# Shaping a minibinder against a thioredoxin-like fold domain-containing protein

The binder covers a surface of loops and neighboring helices on its target, a thioredoxin-like fold domain-containing protein. Nonpolar side chains lie among charged ones there, alongside exposed backbone.

Target sequence: MMFAPRRFPTLFRTLAATLLAAGVSAGATADEPRPVALVEFASFDCQFCQAMSDHHPAIEAAVEDAELEYRYAPLPSHTSLERAWRERAYYASREIPGIAEEVREAFLAAGKTGVPLENLDEVLAHLELHVPQVRWNQFSEDRIQDRSSVEAIERAIRLAQRAELREYPAFAVVSRSGVELLSLSGDVDGKAEAVITYLENL

Starting binder, 71 residues: QKLLPKEEAEAILSKLLEKARKRYPGQSDEDALHNFIEDDVKNSPEARALFEKFKNSSYFLDYIILRSQER

A model of the two together, with the target as the first chain:
């Protein structure tokens, strides 16, 4: 009569050990979900985030080659989200193709040169000067002032909290299993190289 | 720019809150801390140093979210 086995026989352990020796390393990494996005957490007031600007073209190219979404996530240094005008302007600009990268770089450049952008009028004047006029005409201050720009900052903060953000700048990957910081060491240049290497090996 | 570890950040927040409670007795801890940061930090090198450390922690982002939800 058929028995319900509750223990593995000694022969199964012998065969399993032989098979494990033959193919153990190849299967362990195949179960990790592939990322769908790379997120860069930053602050427009952080000098290391400003220095990362020199690496953005190479990082964006590597992200595109890996077939991921690249998402820049500037976080506020202002106690009131309603008055975080640079960050509100950045998140509002993401609705216009090609303009968000120019807005990001304009605010990073302002930080490099010590240009204070403390209110909406200063932010708008800075963007009018440094962002191409034709693209700017599709982008309005009404979008910046809309509540949705504050909500975008809130989502970025919550994402940083889930990732357990520990430094600026930081890179994370998003997959179906959640968000995870990349373990990167070194200075800004070394971290940029490590991110690109990580993306190339996906 | 590394953010302060949790234990260090909690100590900084506790020091800021202690100063805020003395300055604004009778207010909630959150309101006292908000008013102290907005109006008093600029007048004291010690308080300014504590606030700059507080900004360099994950608790600063928590504070921002908490204030946004109460307004």
């Amino acid at each position: 009569m058929m028995f319900a086995p509750r223990r593995f026989p000694t022969l199964f352990r012998t065969l399993a050990a032989t098979l494990l020796a033959a193919g153990v390393s190849a299967g362990a990494t195949a179960d990790e979900p592939r990322p769908v996005a790379l997120v860069e957490f930053a602050s427009f007031d952080c000098q290391f985030c400003q220095a990362m600007s020199d690496h953005h073209p190479a990082i964006e190219a590597a992200v595109e080659d890996a077939e991921l979404e690249y998402r820049y996530a500037p976080l506020p240094s202002h106690t009131s989200l309603e008055r975080a005008w640079r960050e509100r302007a950045y998140y509002a600009s993401r609705e216009i193709p090609g303009i968000a990268e120019e807005v990001r770089e304009a605010f990073l450049a302002a930080g490099k040169t010590g240009v204070p952008l403390e209110n909406l009028d200063e932010v708008l004047a800075h963007l009018e000067l440094h962002v191409p006029q034709v693209r700017w005409n599709q982008f309005s201050e009404d979008r910046i002032q809309d509540r949705s720009s504050v909500e975008a900052i809130e989502r970025a903060i919550r994402l940083a909290q889930r990732a357990e953000l520990r430094e600026y700048p930081a890179f994370a990957v998003v997959s179906r299993s959640g968000v995870e910081l990349l373990s990167l060491s070194g200075d800004v240049d070394g971290k940029a190289e490590a991110v690109i290497t990580y993306l190339e090996n996906l | 720019q590394k953010l302060l570890p949790k234990e260090e950040a909690e100590a900084i927040l506790s020091k800021l809150l202690e100063k805020a409670r003395k300055r604004y007795p009778g207010q909630s801890d959150e309101d006292a801390l908000h008013n102290f940061i907005e109006d008093d930090v600029k007048n004291s090198p010690e308080a300014r140093a504590l606030f700059e450390k507080f900004k360099n922690s994950s608790y600063f982002l928590d504070y921002i979210i908490l204030r946004s939800q109460e307004r």

The binder's N-terminus lies along target residues Leu165 to Tyr168. Its fourth helix spans the target's Leu75 to Leu81 stretch and the helix bearing Glu154, Ile157 and Gln161, while its second and third helices reach target Thr79. All structures here are computed models, and all binding outcomes are predictions drawn from them, not measurements. Each candidate modifies the current lead, initially the starting binder.

## 1. E38K/I64N

What happens when E38K/I64N reverses a charge and makes a nonpolar side chain polar? Predicted binding is greatly reduced. Binder Glu38 originally hydrogen-bonds to target Thr79 and pairs with Arg83, while binder Ile64 rests against target Thr79 and Leu81. The candidate cannot be placed reliably. Charge repulsion and lost nonpolar packing are both plausible causes.

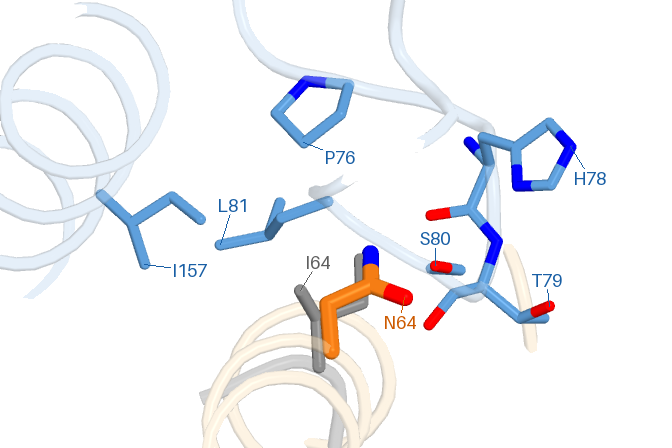
I64N overlaid on the earlier pose near target Thr79 and Leu81, with the old side chain gray, the new one orange and target residues blue. Only one of the repeated predictions is pictured each time, with dashes for its possible hydrogen bonds; the text follows the consensus of the predictions, so the two can differ.

## 2. I64S

Can a small hydroxyl side chain serve in helix 4, as in I64S? This candidate comes out behind in the prediction. Serine keeps isoleucine's contact with target Leu81 but loses Thr79. Binder Gln1 and Ser68 gain contacts with target Cys46 and Leu81, respectively, yet these apparently cannot replace the nonpolar bulk.

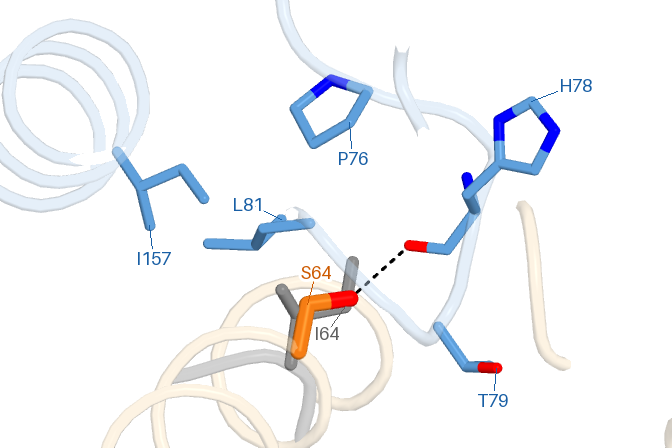
I64S beside target Thr79 and Leu81.

## 3. Q1A/D62Y

How does Q1A/D62Y fare, trimming the N-terminal side chain and adding a ring to helix 4? It is predicted to bind worse. Binder Ala1 keeps the backbone hydrogen bond to target Tyr168 but no longer meets Phe48. Binder Tyr62 only grazes target Gln161, where aspartate makes a hydrogen bond. Elsewhere, the binder's Glu38 loses its salt bridge to target Arg83, and its Arg71 gains one to target Glu82.

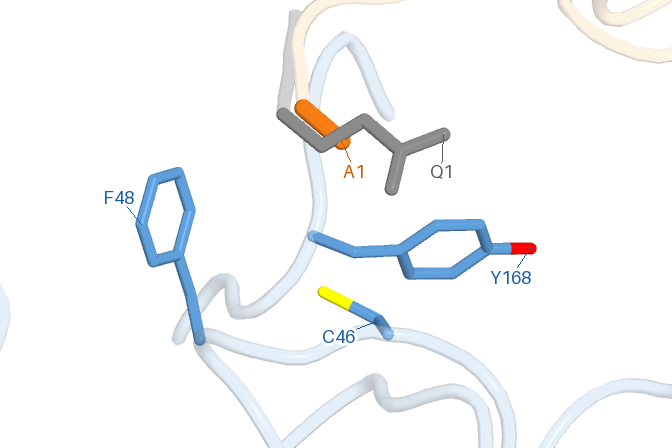
Q1A near target Cys46, Phe48 and Tyr168.

## 4. F60Y/L61Q

What if F60Y/L61Q makes helix 4 more polar? The modelled interaction gets much weaker, and no dependable pose emerges. In the current lead, binder Phe60 covers target Ser77 and Thr79, and binder Leu61 sits against target Leu75 and Ile157. An amide probably suits those nonpolar neighbors poorly, although the tyrosine may also contribute.

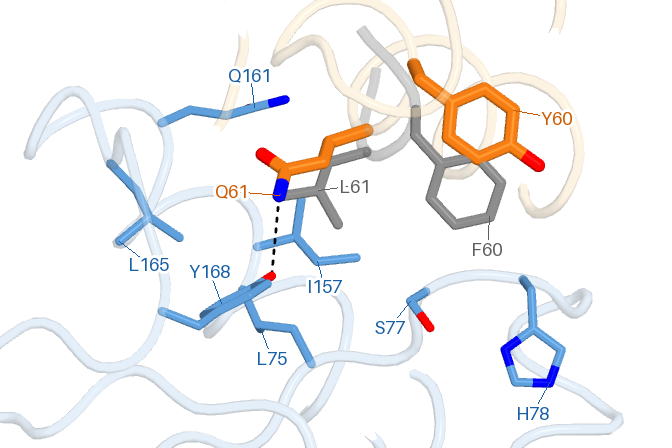
F60Y/L61Q with target Leu75, Ser77 and Ile157.

## 5. L61D/Y63H

Does the same helix accept an acid and a smaller ring, through L61D/Y63H? The pair is predicted to be severely damaging. It replaces the leucine facing target Leu75 and Ile157 and the tyrosine against target Thr79, leaving the binder's placement uncertain. Burying a charge is usually costly, but the two effects cannot be separated here.

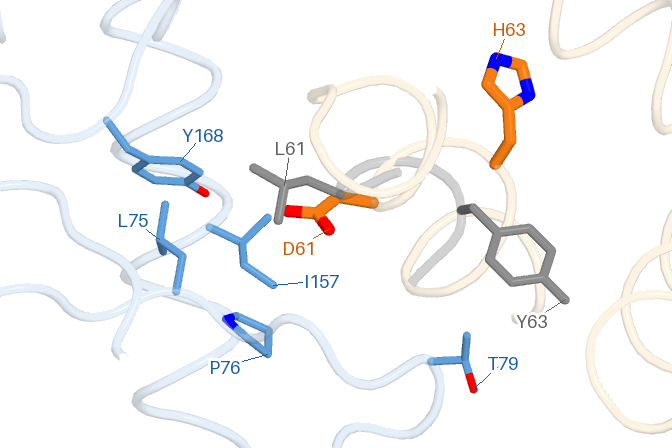
L61D/Y63H overlaid on the earlier pose, near target Leu75, Thr79 and Ile157.

## 6. Q1H/E38Q

Where does Q1H/E38Q land, with a terminal histidine and a neutral amide in helix 2? Far behind in the prediction, without a trustworthy pose. Glutamine cannot reproduce the salt bridge from binder Glu38 to target Arg83, and histidine may fit target Phe48 less well than binder Gln1 does.

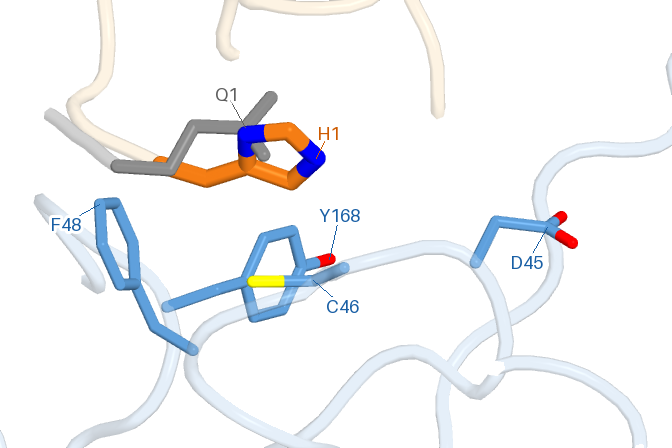
Q1H overlaid on the earlier pose, near target Phe48 and Tyr168.

## 7. L3M/F60W

What comes of L3M/F60W, which stays nonpolar while altering shape? Predicted binding drops sharply, and the model finds no convincing arrangement. Binder Leu3 normally nestles against target Leu165, Arg166 and Tyr168, and binder Phe60 against target Ser77 and Thr79. Flexible methionine, bulky tryptophan or both may spoil the fit.

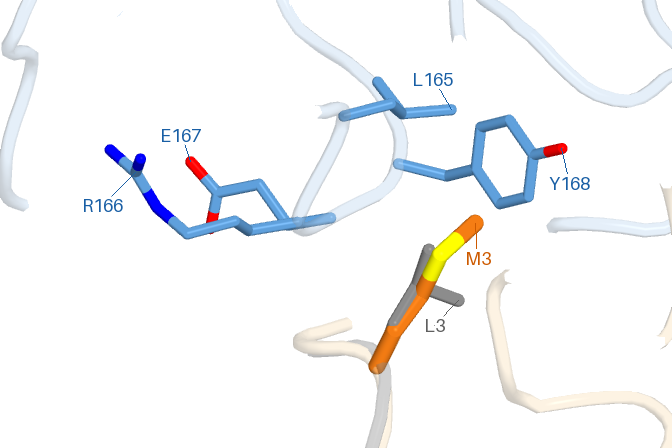
L3M overlaid on the earlier pose, beside target Leu165 to Tyr168.

## 8. L3Y

Is there room for a ring in the N-terminal loop, with L3Y alone? This candidate is predicted to bind far worse. The original leucine combines side-chain packing with a backbone hydrogen bond to target Arg166. Tyrosine yields no reliable pose, which suggests that this site is selective about shape.

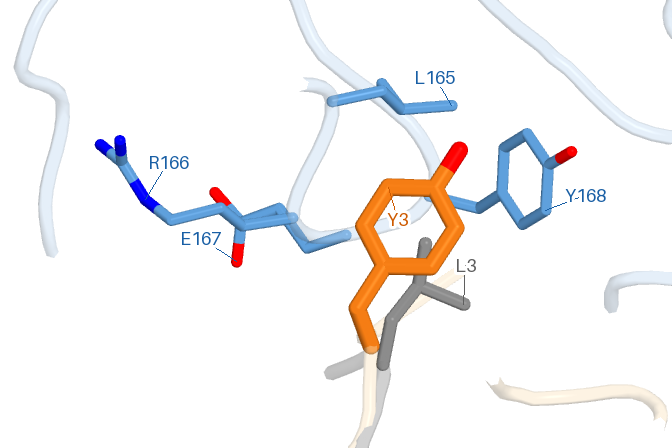
L3Y overlaid on the earlier pose, near target Arg166 and Tyr168.

## 9. L61P/D62N

How does helix 4 respond to the proline and amide of L61P/D62N? The modelled interaction gets weaker. In a shifted pose, binder Pro61 retains target Leu75 and Ile157 and adds Pro76, but binder Asn62 lacks the hydrogen bond to target Gln161. The binder also loses its Glu38 salt bridge and its Ile65 contact with target Glu154. Retained nonpolar packing might explain why this setback is milder than those involving L61Q or L61D.

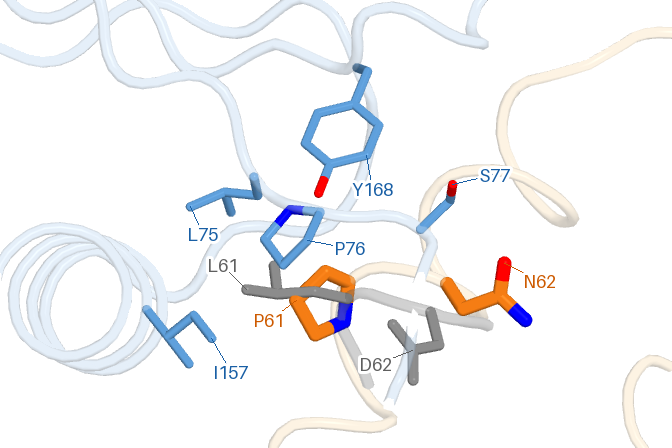
L61P/D62N near target Leu75, Pro76 and Ile157, with the old binder overlaid on the new pose.

## 10. L3E/Q69Y

What does L3E/Q69Y do, adding an acid to the loop and a ring late in helix 4? It greatly reduces predicted binding and leaves the pose unresolved. Binder Gln69 only brushes target Arg158, whereas binder Leu3 fits against target Leu165 and Tyr168. The new charge is therefore the likelier cause, though it is not tested alone.

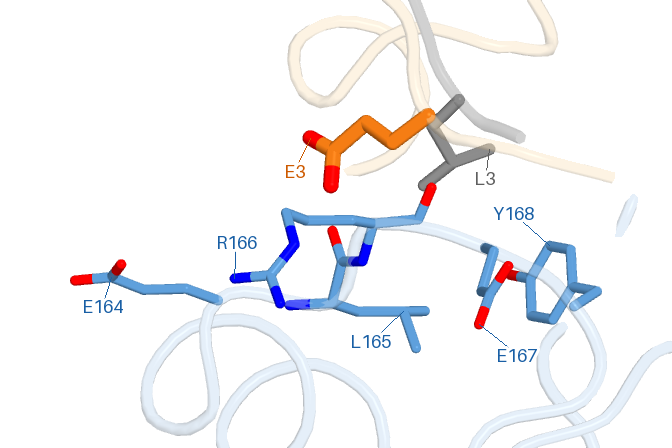
L3E overlaid on the earlier pose, beside target Glu164 to Tyr168.

## 11. S58P/D62E

What follows when S58P/D62E puts proline early in helix 4 and lengthens an acid? Predicted binding is improved, and this becomes the current lead. Binder Glu62 preserves the hydrogen bond to target Gln161, while position 58 makes no lasting contact before or after. The pose moves, separating binder Leu61 from target Leu75. The contacts do not explain the gain; proline might steady the start of the helix.

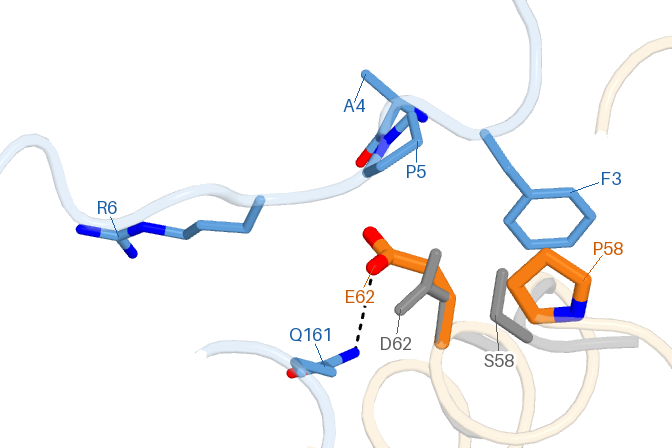
S58P/D62E with target Gln161 and Phe3 to Arg6.

## 12. L33Y/E62I

Can packing replace a hydrogen bond in L33Y/E62I? The candidate comes out far behind in the prediction. Position 33, in binder helix 2, has no persistent target contact either way. Binder Ile62 trades the bond to target Gln161 for packing against it and Ile157. The binder shifts and gains some contacts, but its Phe60, Tyr63 and Ile64 lose target Ser77, Thr79 and Leu81, respectively, which may outweigh them.

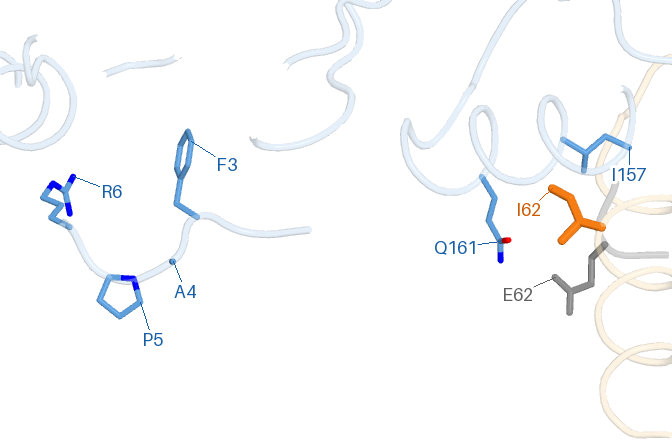
E62I near target Ile157 and Gln161.

## 13. L3P/Y59W

What about L3P/Y59W, which stiffens the loop and enlarges a ring in helix 4? The modelled interaction becomes much weaker, with no credible pose. Binder Tyr59 has no stable target contact to lose. Proline at position 3, however, lacks both leucine's reach and a backbone NH, so it could disrupt the packing and backbone pairing at target Arg166.

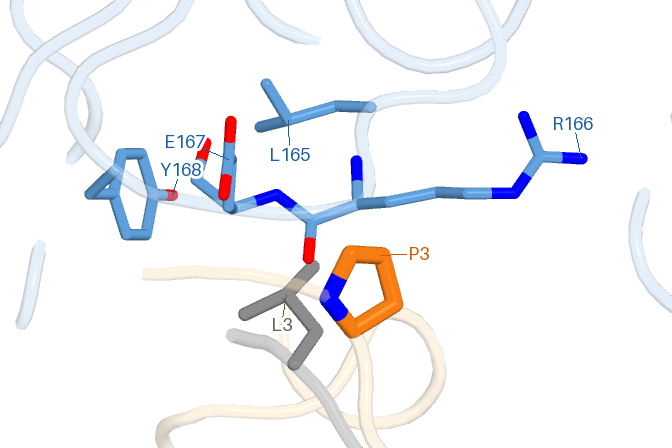
L3P overlaid on the earlier pose, near target Arg166 and Tyr168.

## 14. I65L

Does moving a side-chain branch matter, as in I65L? The change is predicted to be advantageous and joins the current lead. Leucine meets target Glu154 and Ile157 just as isoleucine does, but the pose adjusts and binder Leu61 regains target Leu75. That reseating, or leucine's greater preference for helices, may account for the gain.

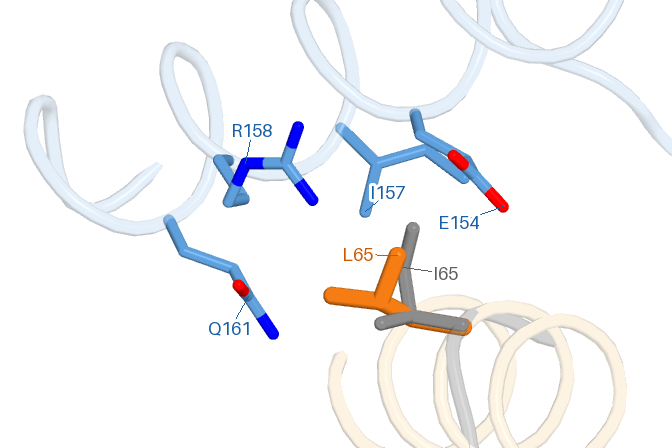
I65L near target Glu154 and Ile157, with the old binder overlaid on the new pose.

## 15. D29I/Y63W

How does extra nonpolar bulk in helices 2 and 4 fare, with D29I/Y63W? Predicted binding is reduced. Binder Asp29 skims target Arg7 and Phe8, and binder Tyr63 leans on target Thr79, but neither replacement keeps a consistent contact. Larger side chains need not make a larger interface.

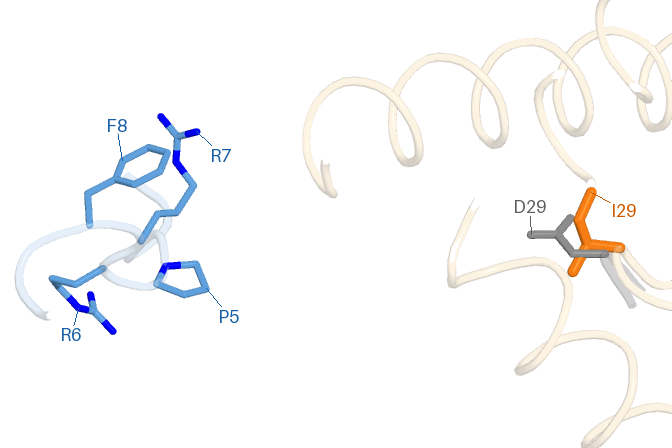
D29I near target Arg7 and Phe8.

## 16. R21P

What does R21P do in helix 1? It is predicted to be highly damaging. Binder Arg21 hydrogen-bonds to the backbone of target Arg6 and lies against Arg7. Proline does neither, and the pose shifts. It may also distort the helix, since it cannot donate a backbone hydrogen bond.

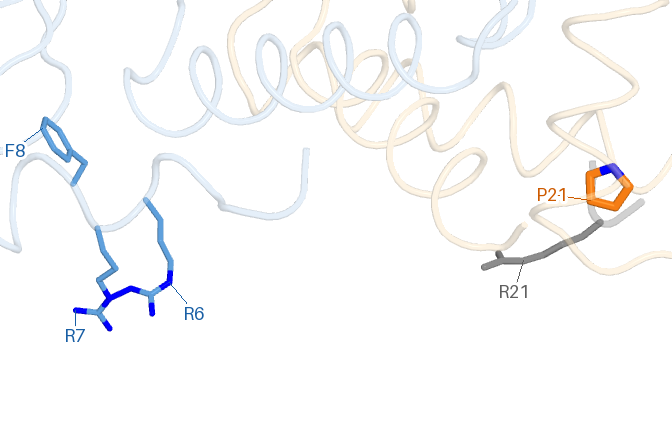
R21P beside target Arg6, Arg7 and Phe8.

## 17. I37L

How does an isoleucine-to-leucine swap play out in helix 2, with I37L? The candidate is predicted to bind worse. Binder Leu37 settles against target Thr79, which isoleucine scarcely reaches, so the contacts leave this loss unexplained.

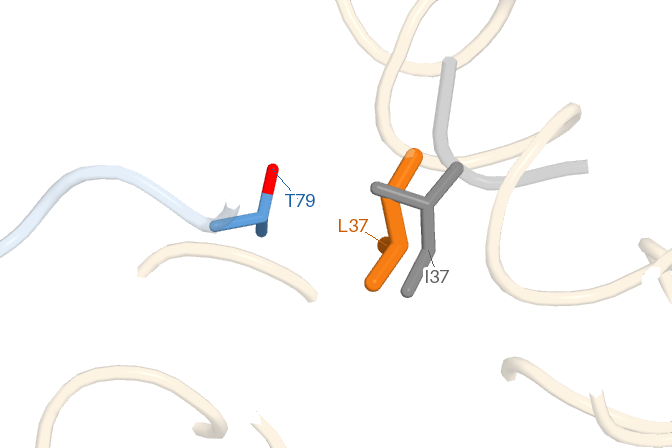
I37L beside target Thr79.

## 18. E30S/Y59V

What results when E30S/Y59V shrinks side chains in helices 2 and 4? It comes out ahead in the prediction and becomes the current lead. Neither position holds a target contact, before or after. The binder shifts so that its His34 hydrogen-bonds to target Thr79 and its Ile37 packs there, while its Phe51 withdraws. The benefit seems indirect and cannot be assigned to either change.

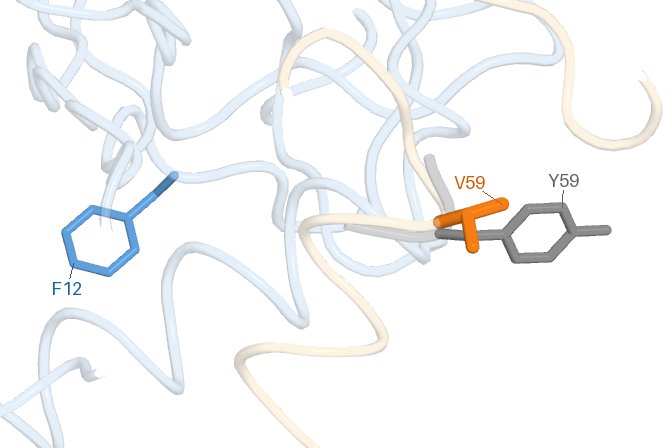
Y59V with target Phe12.

## The resulting binder and its interface

The best design carries E30S/S58P/Y59V/D62E/I65L. It is predicted to bind far better than the start, with a confidently modelled interface.

Final sequence: QKLLPKEEAEAILSKLLEKARKRYPGQSDSDALHNFIEDDVKNSPEARALFEKFKNSPVFLEYILLRSQER

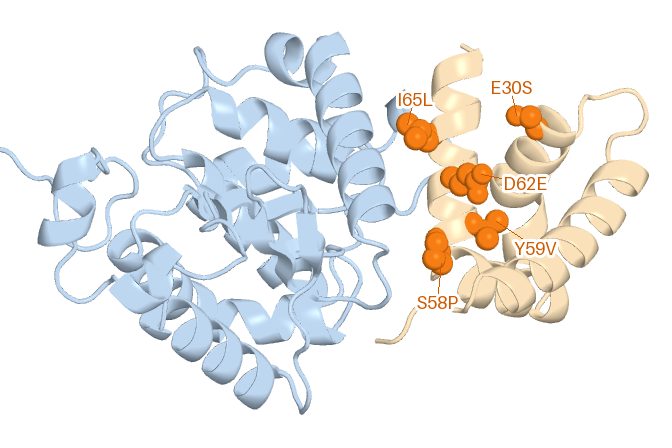
The whole final complex, with the target pale blue, the binder pale orange and side chains that differ from the start as orange spheres.

The predictions favor an N-terminal loop whose backbone pairs with target Arg166 and Tyr168. Binder Gln1 rests on target Cys46 and Phe48, and binder Lys2 forms a salt bridge with target Glu167. Leucine is preferred at position 3: every candidate replacing it falls far behind, though only tyrosine is tested alone.

Along helix 4, they favor aromatic Phe60 and Tyr63 at target Thr79, with aliphatic Leu61, Ile64 and Leu65 facing target Leu75, Leu81 and Ile157, respectively. Binder Ser68 adds a hydrogen bond to target Glu154. Candidates without an acid at position 62 all lose ground, though each has a second change, and the bond to target Gln161 is not among the final contacts. From helix 2, binder His34 and Ile37 meet target Thr79, and acidic binder Glu38 complements target Arg83.

The predictions argue against polar replacements at binder positions 61 and 64, and against proline at position 21. Paired changes also caution against removing the charge at 38 or placing tryptophan at 60 or 63. What they favor is keeping the chemistry of the contacting side chains while adjusting their shape and their neighbors, so that the binder settles across both the target's loops and its adjoining helix.